# Designing a Minibinder Against a Lysozyme Inhibitor Domain Protein

The target is the C-type lysozyme inhibitor domain-containing protein from Deinococcus.

Target sequence: MKRVILTAAGLLLGVAGAATPPVQVNYRVYQYACTGGQKVSVYYVQFGDQPMFAVLDWKGQKYGLAQAISASGARYASLNGPAGARGGLQWWEHQGTAELSTFTGNSTTTTKSLLTGCKTVRR

Starting binder sequence: QRTPELFAPTEAQLEEFRAVLRDPSLSVPERVRRQHEVLRRFLREQPEPELREMAGKSLEEIAVLMWDLLAEVRRRLDQ

A model of the two together, with the target as the first chain:
């Protein structure tokens, strides 16, 4: 039985780390139920009050998404989608409802819908 | 303290991420590529070797590894 002892090795580095407490990394996971009965889990990663990344778990695959600009709600995008997608993948959460789509080229307004009506199922 | 602090950027590093988000000239694909470049630099600057190793991986691979790390942290906190 092998255990990695992590605490004793971090003597001087711990002091330097204590001098930079300002930016926290926050992690939240939500489960969603979508129209038609599909489910997806999303892990959101936030640096301080800045949303940055999301990891989507859908149909046993994980997709890493970076935050994109949105006029309302939260939008996350990846350059890669599921097999057969001709472009990227986009997760958009707005007013308590989210959707998943693919897009092509430079435009997220040219999309093909994969999931709609996704709402959280946990309190 | 637990692993959440292993990913903590400085304010200067966070500003690099925010600068990409605030650039209105970037298309979504360009923004994702630029965020990936900023993320790689951030990871290369971390004292932990396992985080520096992540810098050489694709964004999707980094996301999977972060998911596994975060899930492990939550399992340990829930014990």

Every structure and every binding effect described here is computed, not measured in a laboratory.

## Trial 1: Glu11→Thr/Arg74→Ile

The first trial makes two substitutions in the binder. Glu11, in the first helix, rests against the target's Val23. Arg74, in the fourth helix, only grazes the target's Tyr43.

Glu11→Thr/Arg74→Ile is likely an improvement, and the pair is carried forward as the new running best. In the model, Thr11 touches the target's Thr20, while both its backbone and its side chain hydrogen-bond to the backbone of Pro21. Ile74 now lies against Tyr27. The pose also shifts: binder Gln35 gains a hydrogen bond to the backbone of Gln67, while binder Phe17 and Leu39 lose contact with Phe53. Threonine's small, polar side chain plausibly suits this stretch of exposed backbone, but the two substitutions arrive together and their shares cannot be separated.

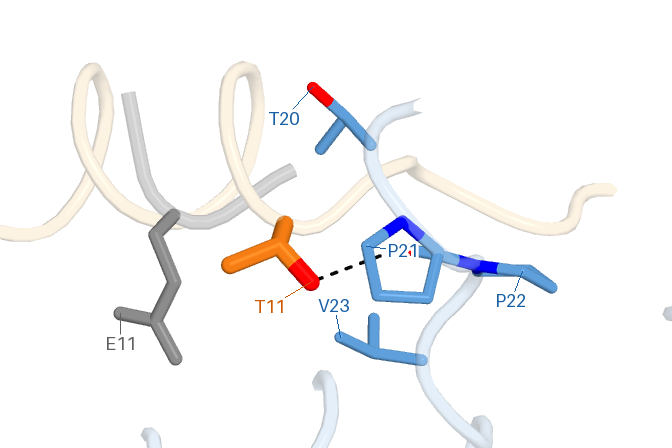
Glu11→Thr in close-up, with the old side chain in gray, the new one in orange and the target's Thr20, Pro21, Pro22 and Val23 in blue. Here and below, any dashes link polar atoms that lie close in one sampled model; only those that persist from model to model count as bonds in the text.

## Trial 2: Glu60→Asp

Glu60 sits in the binder's fourth helix. It touches the target's Gly64, Ser78 and Asn80, and its side chain hydrogen-bonds to both the backbone and the side chain of Asn80.

The consequence of Glu60→Asp for complex formation is a large predicted loss, so the running best is unchanged. Asp60 keeps its hydrogen bond to the side chain of Asn80 but gives up the one to the backbone, along with the contacts to Gly64 and Ser78. The pose moves too, and binder Gln35 loses its hydrogen bond to Gln67. Aspartate carries the same charge as glutamate on a shorter side chain, so the likely problem is reach.

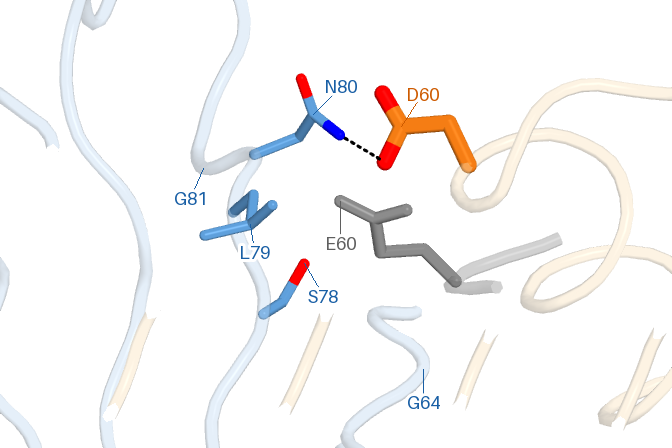
Glu60→Asp in close-up, with the target's Gly64, Ser78, Leu79, Asn80 and Gly81.

## Trial 3: Thr10→Ser/Trp67→Ala

Thr10, in the loop before the binder's first helix, touches the target's Thr20. Trp67, in the fourth helix, covers much more ground: Tyr27, Val29, Tyr43, Val55 and Lys62.

With Thr10→Ser/Trp67→Ala, the binder is expected to bind far less tightly, and the running best stays in place. Ser10 has no lasting contact with the target, and Ala67 reaches only Val55. The pose shifts, and the neighboring binder residue Val64 loses Tyr63. Alanine has neither the size nor the aromatic ring to replace tryptophan, which probably accounts for much of the damage, although Thr10→Ser could contribute.

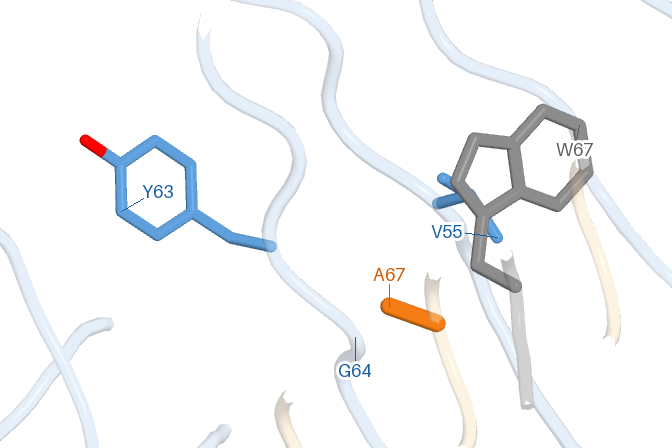
Trp67→Ala in close-up, with the old binder laid onto the new pose and the target's Val55, Tyr63 and Gly64.

## Trial 4: Phe7→Met/Leu70→Arg

Phe7, in the binder's leading loop, touches the target's Val25. Leu70, in the fourth helix, touches Val25 and Val45.

When Phe7→Met/Leu70→Arg is introduced, the complex with the target is predicted to be much weaker, and the pair is set aside. Met7 makes no steady contact. Arg70 leaves both valines and instead touches and hydrogen-bonds to Tyr27. The pose shifts, and binder Glu60 loses Ser78 and its hydrogen bond to the backbone of Asn80. A charged side chain is a poor replacement for a nonpolar one beside valines, which may explain part of the loss. No trial tests either substitution alone.

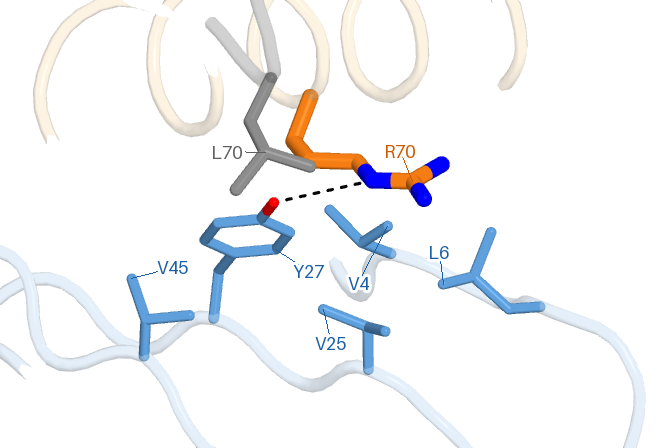
Leu70→Arg in close-up, with the target's Val4, Leu6, Val25, Tyr27 and Val45.

## Trial 5: Trp67→Phe

This trial returns to position 67 in the fourth helix, where the running best still has the tryptophan that touches Tyr27, Val29, Tyr43, Val55 and Lys62 on the target.

Versus the running best, Trp67→Phe is predicted to bind better, and it is carried forward. Phe67 keeps every one of those contacts except Val29 and adds Val45. Nearby, binder Leu39 gains Phe53 and Leu70 gains Asn26 but gives up Val45. Phenylalanine is smaller than tryptophan yet still aromatic and nonpolar, so it may fit this patch more comfortably while covering nearly the same residues.

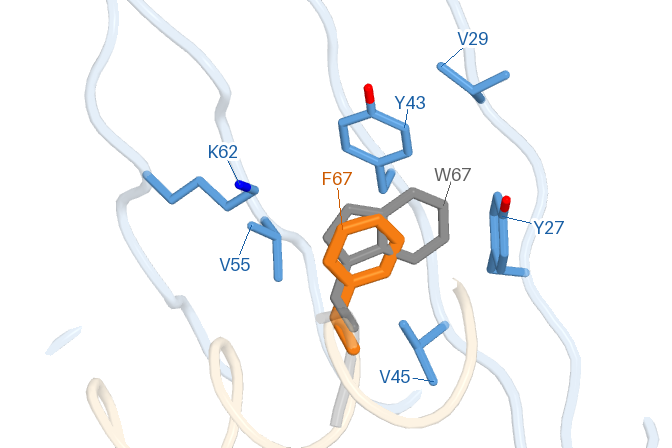
Trp67→Phe in close-up, with the target's Tyr27, Val29, Tyr43, Val45, Val55 and Lys62.

## Trial 6: Ala63→Ile

Ala63 lies one turn before Phe67 in the fourth helix. Its small side chain touches the target's Phe53 and Gly64.

Ala63→Ile is likely an improvement and becomes part of the running best. Ile63 holds on to Phe53 and Gly64 and extends to Leu65 and Ala66. Elsewhere, binder Leu14 gains Phe47 and Val64 gains Tyr63, while Leu59 loses Ala66. The larger nonpolar side chain probably buries more surface against these mostly nonpolar neighbors.

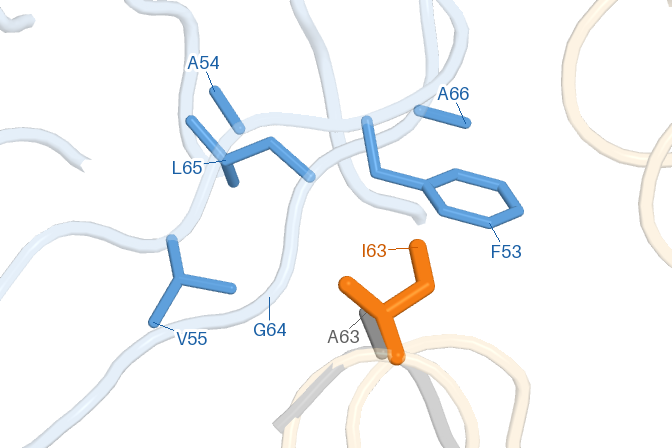
Ala63→Ile in close-up, with the target's Phe53, Ala54, Val55, Gly64, Leu65 and Ala66.

## Trial 7: Asp78→Tyr

Asp78 is near the end of the binder's fourth helix and has no steady contact with the target.

The predicted consequence of Asp78→Tyr for complex formation is no real difference, so the substitution is not kept. Tyr78 finds no lasting contact either. The only recorded change is distant: binder Pro9 no longer touches Val25. A residue away from the interface would be expected to matter little.

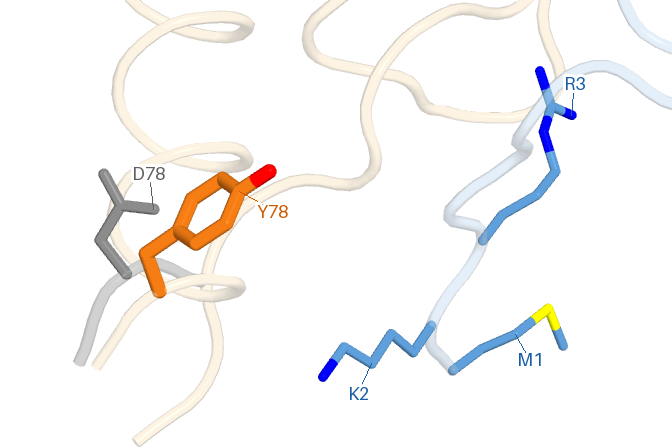
Asp78→Tyr in close-up, with the target's Met1, Lys2 and Arg3.

## Trial 8: Pro9→Met

Pro9 is in the loop leading into the binder's first helix. Its backbone hydrogen-bonds with the backbone of the target's Val23, and it touches Val23, Val25 and Phe47.

With Pro9→Met, the binder is expected to bind about as tightly, and the running best keeps its proline. Met9 preserves the backbone hydrogen bond and the contacts with Val23 and Phe47, losing only Val25. The pose adjusts slightly around it: binder Leu21 gains Met52, and binder Met66 loses Phe53. Both side chains are nonpolar, which probably lets one stand in for the other.

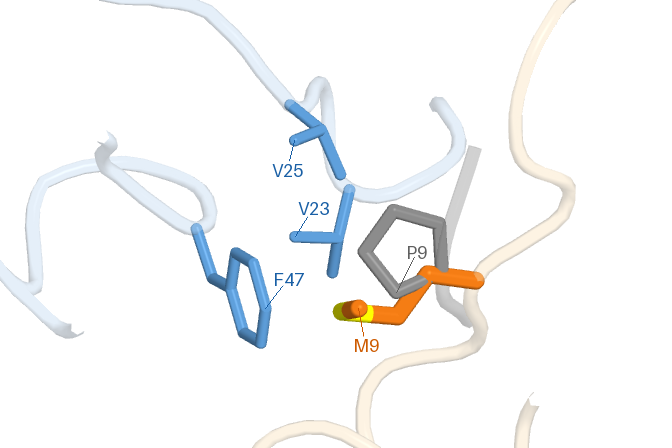
Pro9→Met in close-up, with the target's Val23, Val25 and Phe47.

## Trial 9: Glu5→Phe

Glu5, in the binder's leading loop, comes only marginally close to the target's Leu6 and Thr7.

When Glu5→Phe is introduced, the complex with the target is predicted to be essentially no different, and the substitution is dropped. Phe5 makes no steady contact, though binder Phe7 gains one with Phe47. A bulky aromatic side chain probably brings little if it has no surface to rest on.

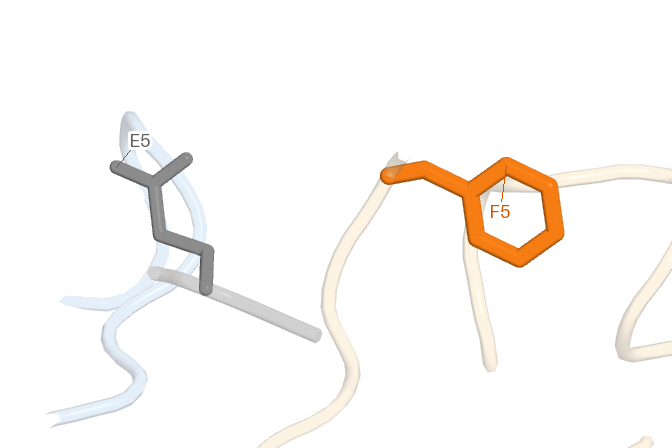
Glu5→Phe in close-up, with the old binder laid onto the new pose and no target residue near enough to be drawn.

## Trial 10: Arg18→Lys/Ile74→Glu

Arg18, in the first helix, touches and hydrogen-bonds to the target's Gln50. Ile74, in the fourth helix, rests on Tyr27.

Versus the running best, Arg18→Lys/Ile74→Glu is predicted to bind about equally well, and neither substitution is kept. Lys18 still touches Gln50 but loses the hydrogen bond. Glu74 still touches Tyr27 and gains a hydrogen bond to it. The two changes may offset each other, but the pair cannot show whether they do.

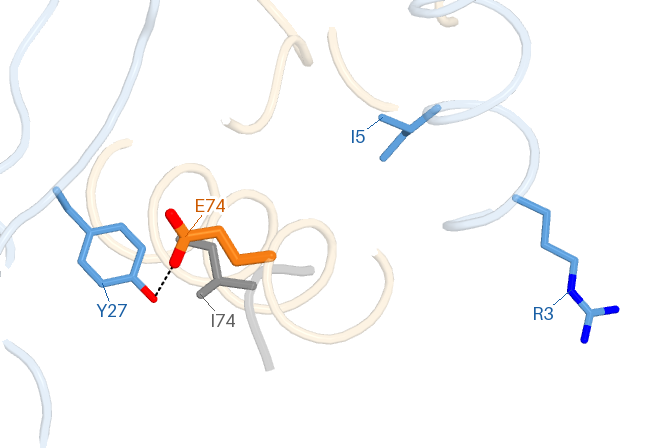
Ile74→Glu in close-up, with the target's Arg3, Ile5 and Tyr27.

## Trial 11: Glu60→Arg/Arg75→Phe

In the running best, Glu60 touches Ser78 and Asn80 and hydrogen-bonds to the backbone of Leu79 and Asn80. Arg75, also in the fourth helix, has no steady contact.

Glu60→Arg/Arg75→Phe is likely a severe setback, and the running best stands. The model is too uncertain about how this variant docks for any new contacts to be read. Reversing the charge at position 60 is a plausible cause, since even the shorter, like-charged aspartate is predicted to do badly there, but a role for Arg75→Phe cannot be excluded.

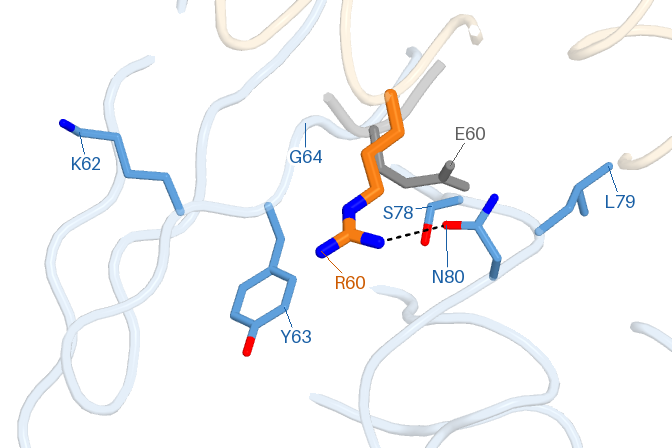
Glu60→Arg in close-up, with the target's Lys62, Tyr63, Gly64, Ser78, Leu79 and Asn80.

## Trial 12: Ala8→Ser

Ala8, in the binder's leading loop, touches the target's Pro22.

The predicted consequence of Ala8→Ser for complex formation is no clear difference, and alanine stays. The side chain of Ser8 hydrogen-bonds to the backbone of Val23, but the contact with Pro22 disappears, as does that between binder Pro9 and Val25. The polar gain and the nonpolar losses may roughly cancel.

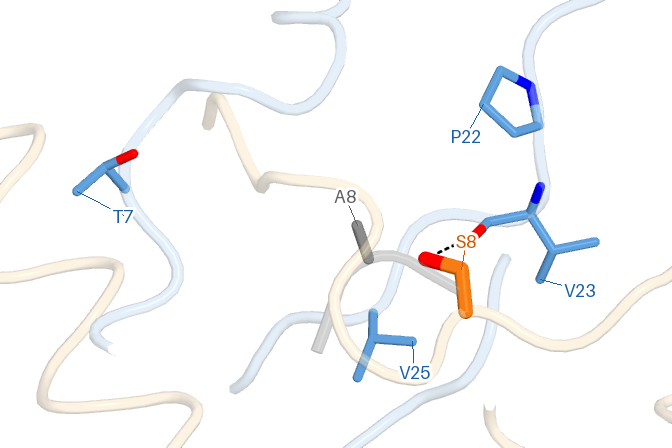
Ala8→Ser in close-up, with the target's Thr7, Pro22, Val23 and Val25.

## Trial 13: Pro9→Ser

Position 9 is tried again. The running best has Pro9, with its backbone hydrogen bond to Val23 and its contacts with Val23, Val25 and Phe47.

With Pro9→Ser, the binder is expected to bind far less tightly, and the proline is retained. Ser9 merely skims Val23, and the backbone hydrogen bond is gone. The pose shifts: binder Phe17 loses Phe47, and Leu14 and Leu21 both lose Gln50. Serine is small and polar, so it probably cannot supply the nonpolar contact that proline and methionine both provide.

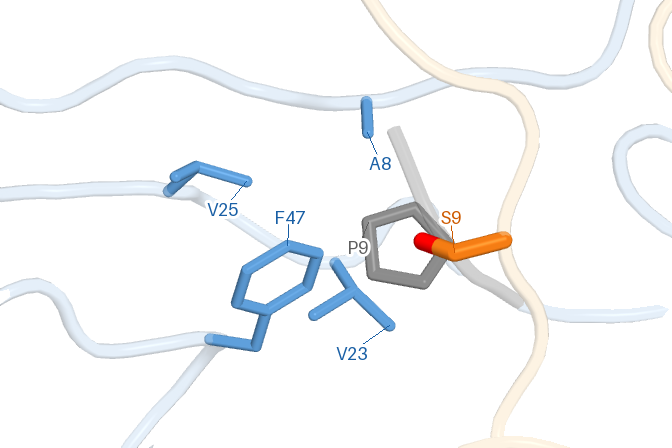
Pro9→Ser in close-up, with the target's Ala8, Val23, Val25 and Phe47.

## Trial 14: Leu14→Phe/Gln35→Arg

Leu14, in the first helix, touches the target's Val23, Phe47 and Gln50. Gln35, in the second helix, hydrogen-bonds through its side chain to the backbone of Gln67.

When Leu14→Phe/Gln35→Arg is introduced, the complex with the target is predicted to be much weaker, and the pair is rejected. Yet Phe14 touches the same three residues, and Arg35 keeps the hydrogen bond to Gln67 while adding one to the backbone of Met52. Only two contacts vanish, binder Pro9 with Val25 and Val28 with Ala68. These contacts do not explain so large a loss, nor which substitution causes it.

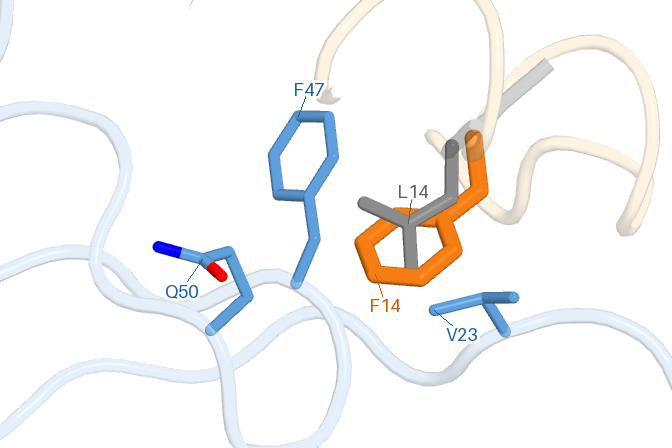
Leu14→Phe in close-up, with the target's Val23, Phe47 and Gln50.

## Trial 15: Asp78→Asn

Asp78, near the end of the fourth helix, still has no steady contact with the target.

Versus the running best, Asp78→Asn is predicted to bind about equally well, and it is not adopted. Asn78 makes no lasting contact, and binder Pro9 again loses Val25. Removing the charge seems to matter as little here as adding an aromatic ring did.

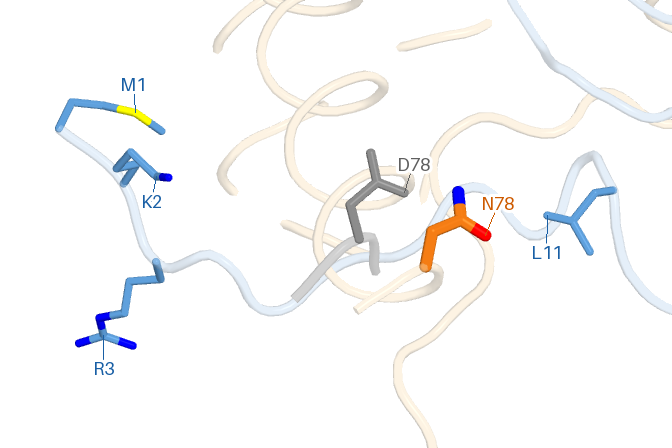
Asp78→Asn in close-up, with the target's Met1, Lys2, Arg3 and Leu11.

## Trial 16: Asp68→Glu

Asp68, in the fourth helix, lies at the margin of contact with the target's Lys62.

Asp68→Glu is likely a wash, and the running best keeps its aspartate. Glu68 remains just as marginal to Lys62, while binder Pro9 loses Val25. The charge is the same and the extra length brings no firmer contact, which fits the flat outcome.

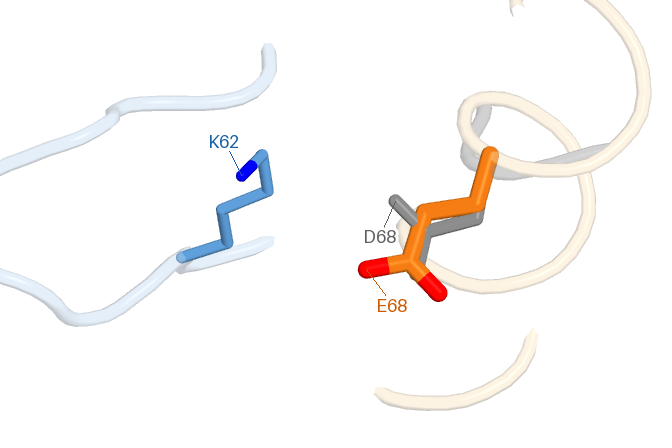
Asp68→Glu in close-up, with the target's Lys62.

## The Final Design

The overall best is the design reached in trial 6. It carries Glu11→Thr, Arg74→Ile, Trp67→Phe and Ala63→Ile, and it is predicted to bind far better than the starting design.

Final binder sequence: QRTPELFAPTTAQLEEFRAVLRDPSLSVPERVRRQHEVLRRFLREQPEPELREMAGKSLEEIIVLMFDLLAEVIRRLDQ

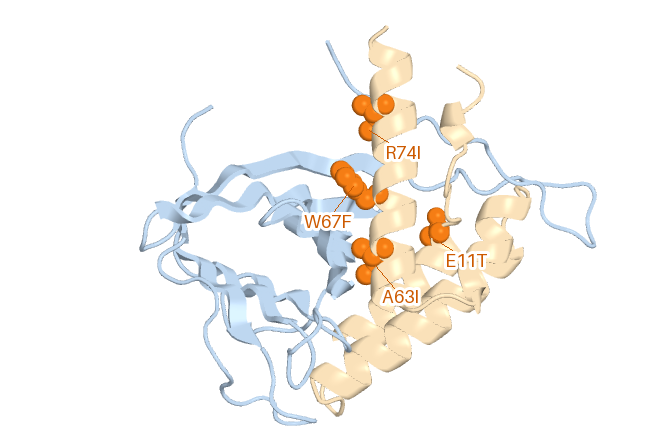
The whole final complex, with the target in pale blue, the binder in pale orange and the side chains that differ from the start shown as orange spheres.

## What This Target Wants from a Binder

The predictions favor a binder whose fourth helix lays nonpolar side chains across the target's strands. Position 67 wants an aromatic residue, with phenylalanine favored over tryptophan; alanine there is part of a badly failing pair. Position 63 favors isoleucine over alanine, next to Phe53, Gly64, Leu65 and Ala66. Position 70 probably wants to stay nonpolar, though its arginine was tried only alongside another change.

Position 60 calls for glutamate, long enough and suitably polar to hydrogen-bond around Leu79 and Asn80. Aspartate is predicted to be costly, and arginine fares badly in a pair.

In the loop before the first helix, position 9 needs a nonpolar side chain against Val23 and Phe47. Proline and methionine serve about equally, while serine does not. Threonine at position 11 suits the backbone of Pro21, though its benefit was never separated from that of Ile74. Position 74 beside Tyr27 is less settled, since glutamate was tolerated there alongside Arg18→Lys.

Leu14 and Gln35 are best left alone together, for reasons the contacts do not reveal. Positions 5, 68 and 78 touch the target little or not at all, and the changes tried there are predicted to make little difference. Effort is better spent where side chains already meet the target: keep nonpolar surfaces covered, preserve the hydrogen bonds at position 60, and avoid shortening or charging side chains that the interface relies on.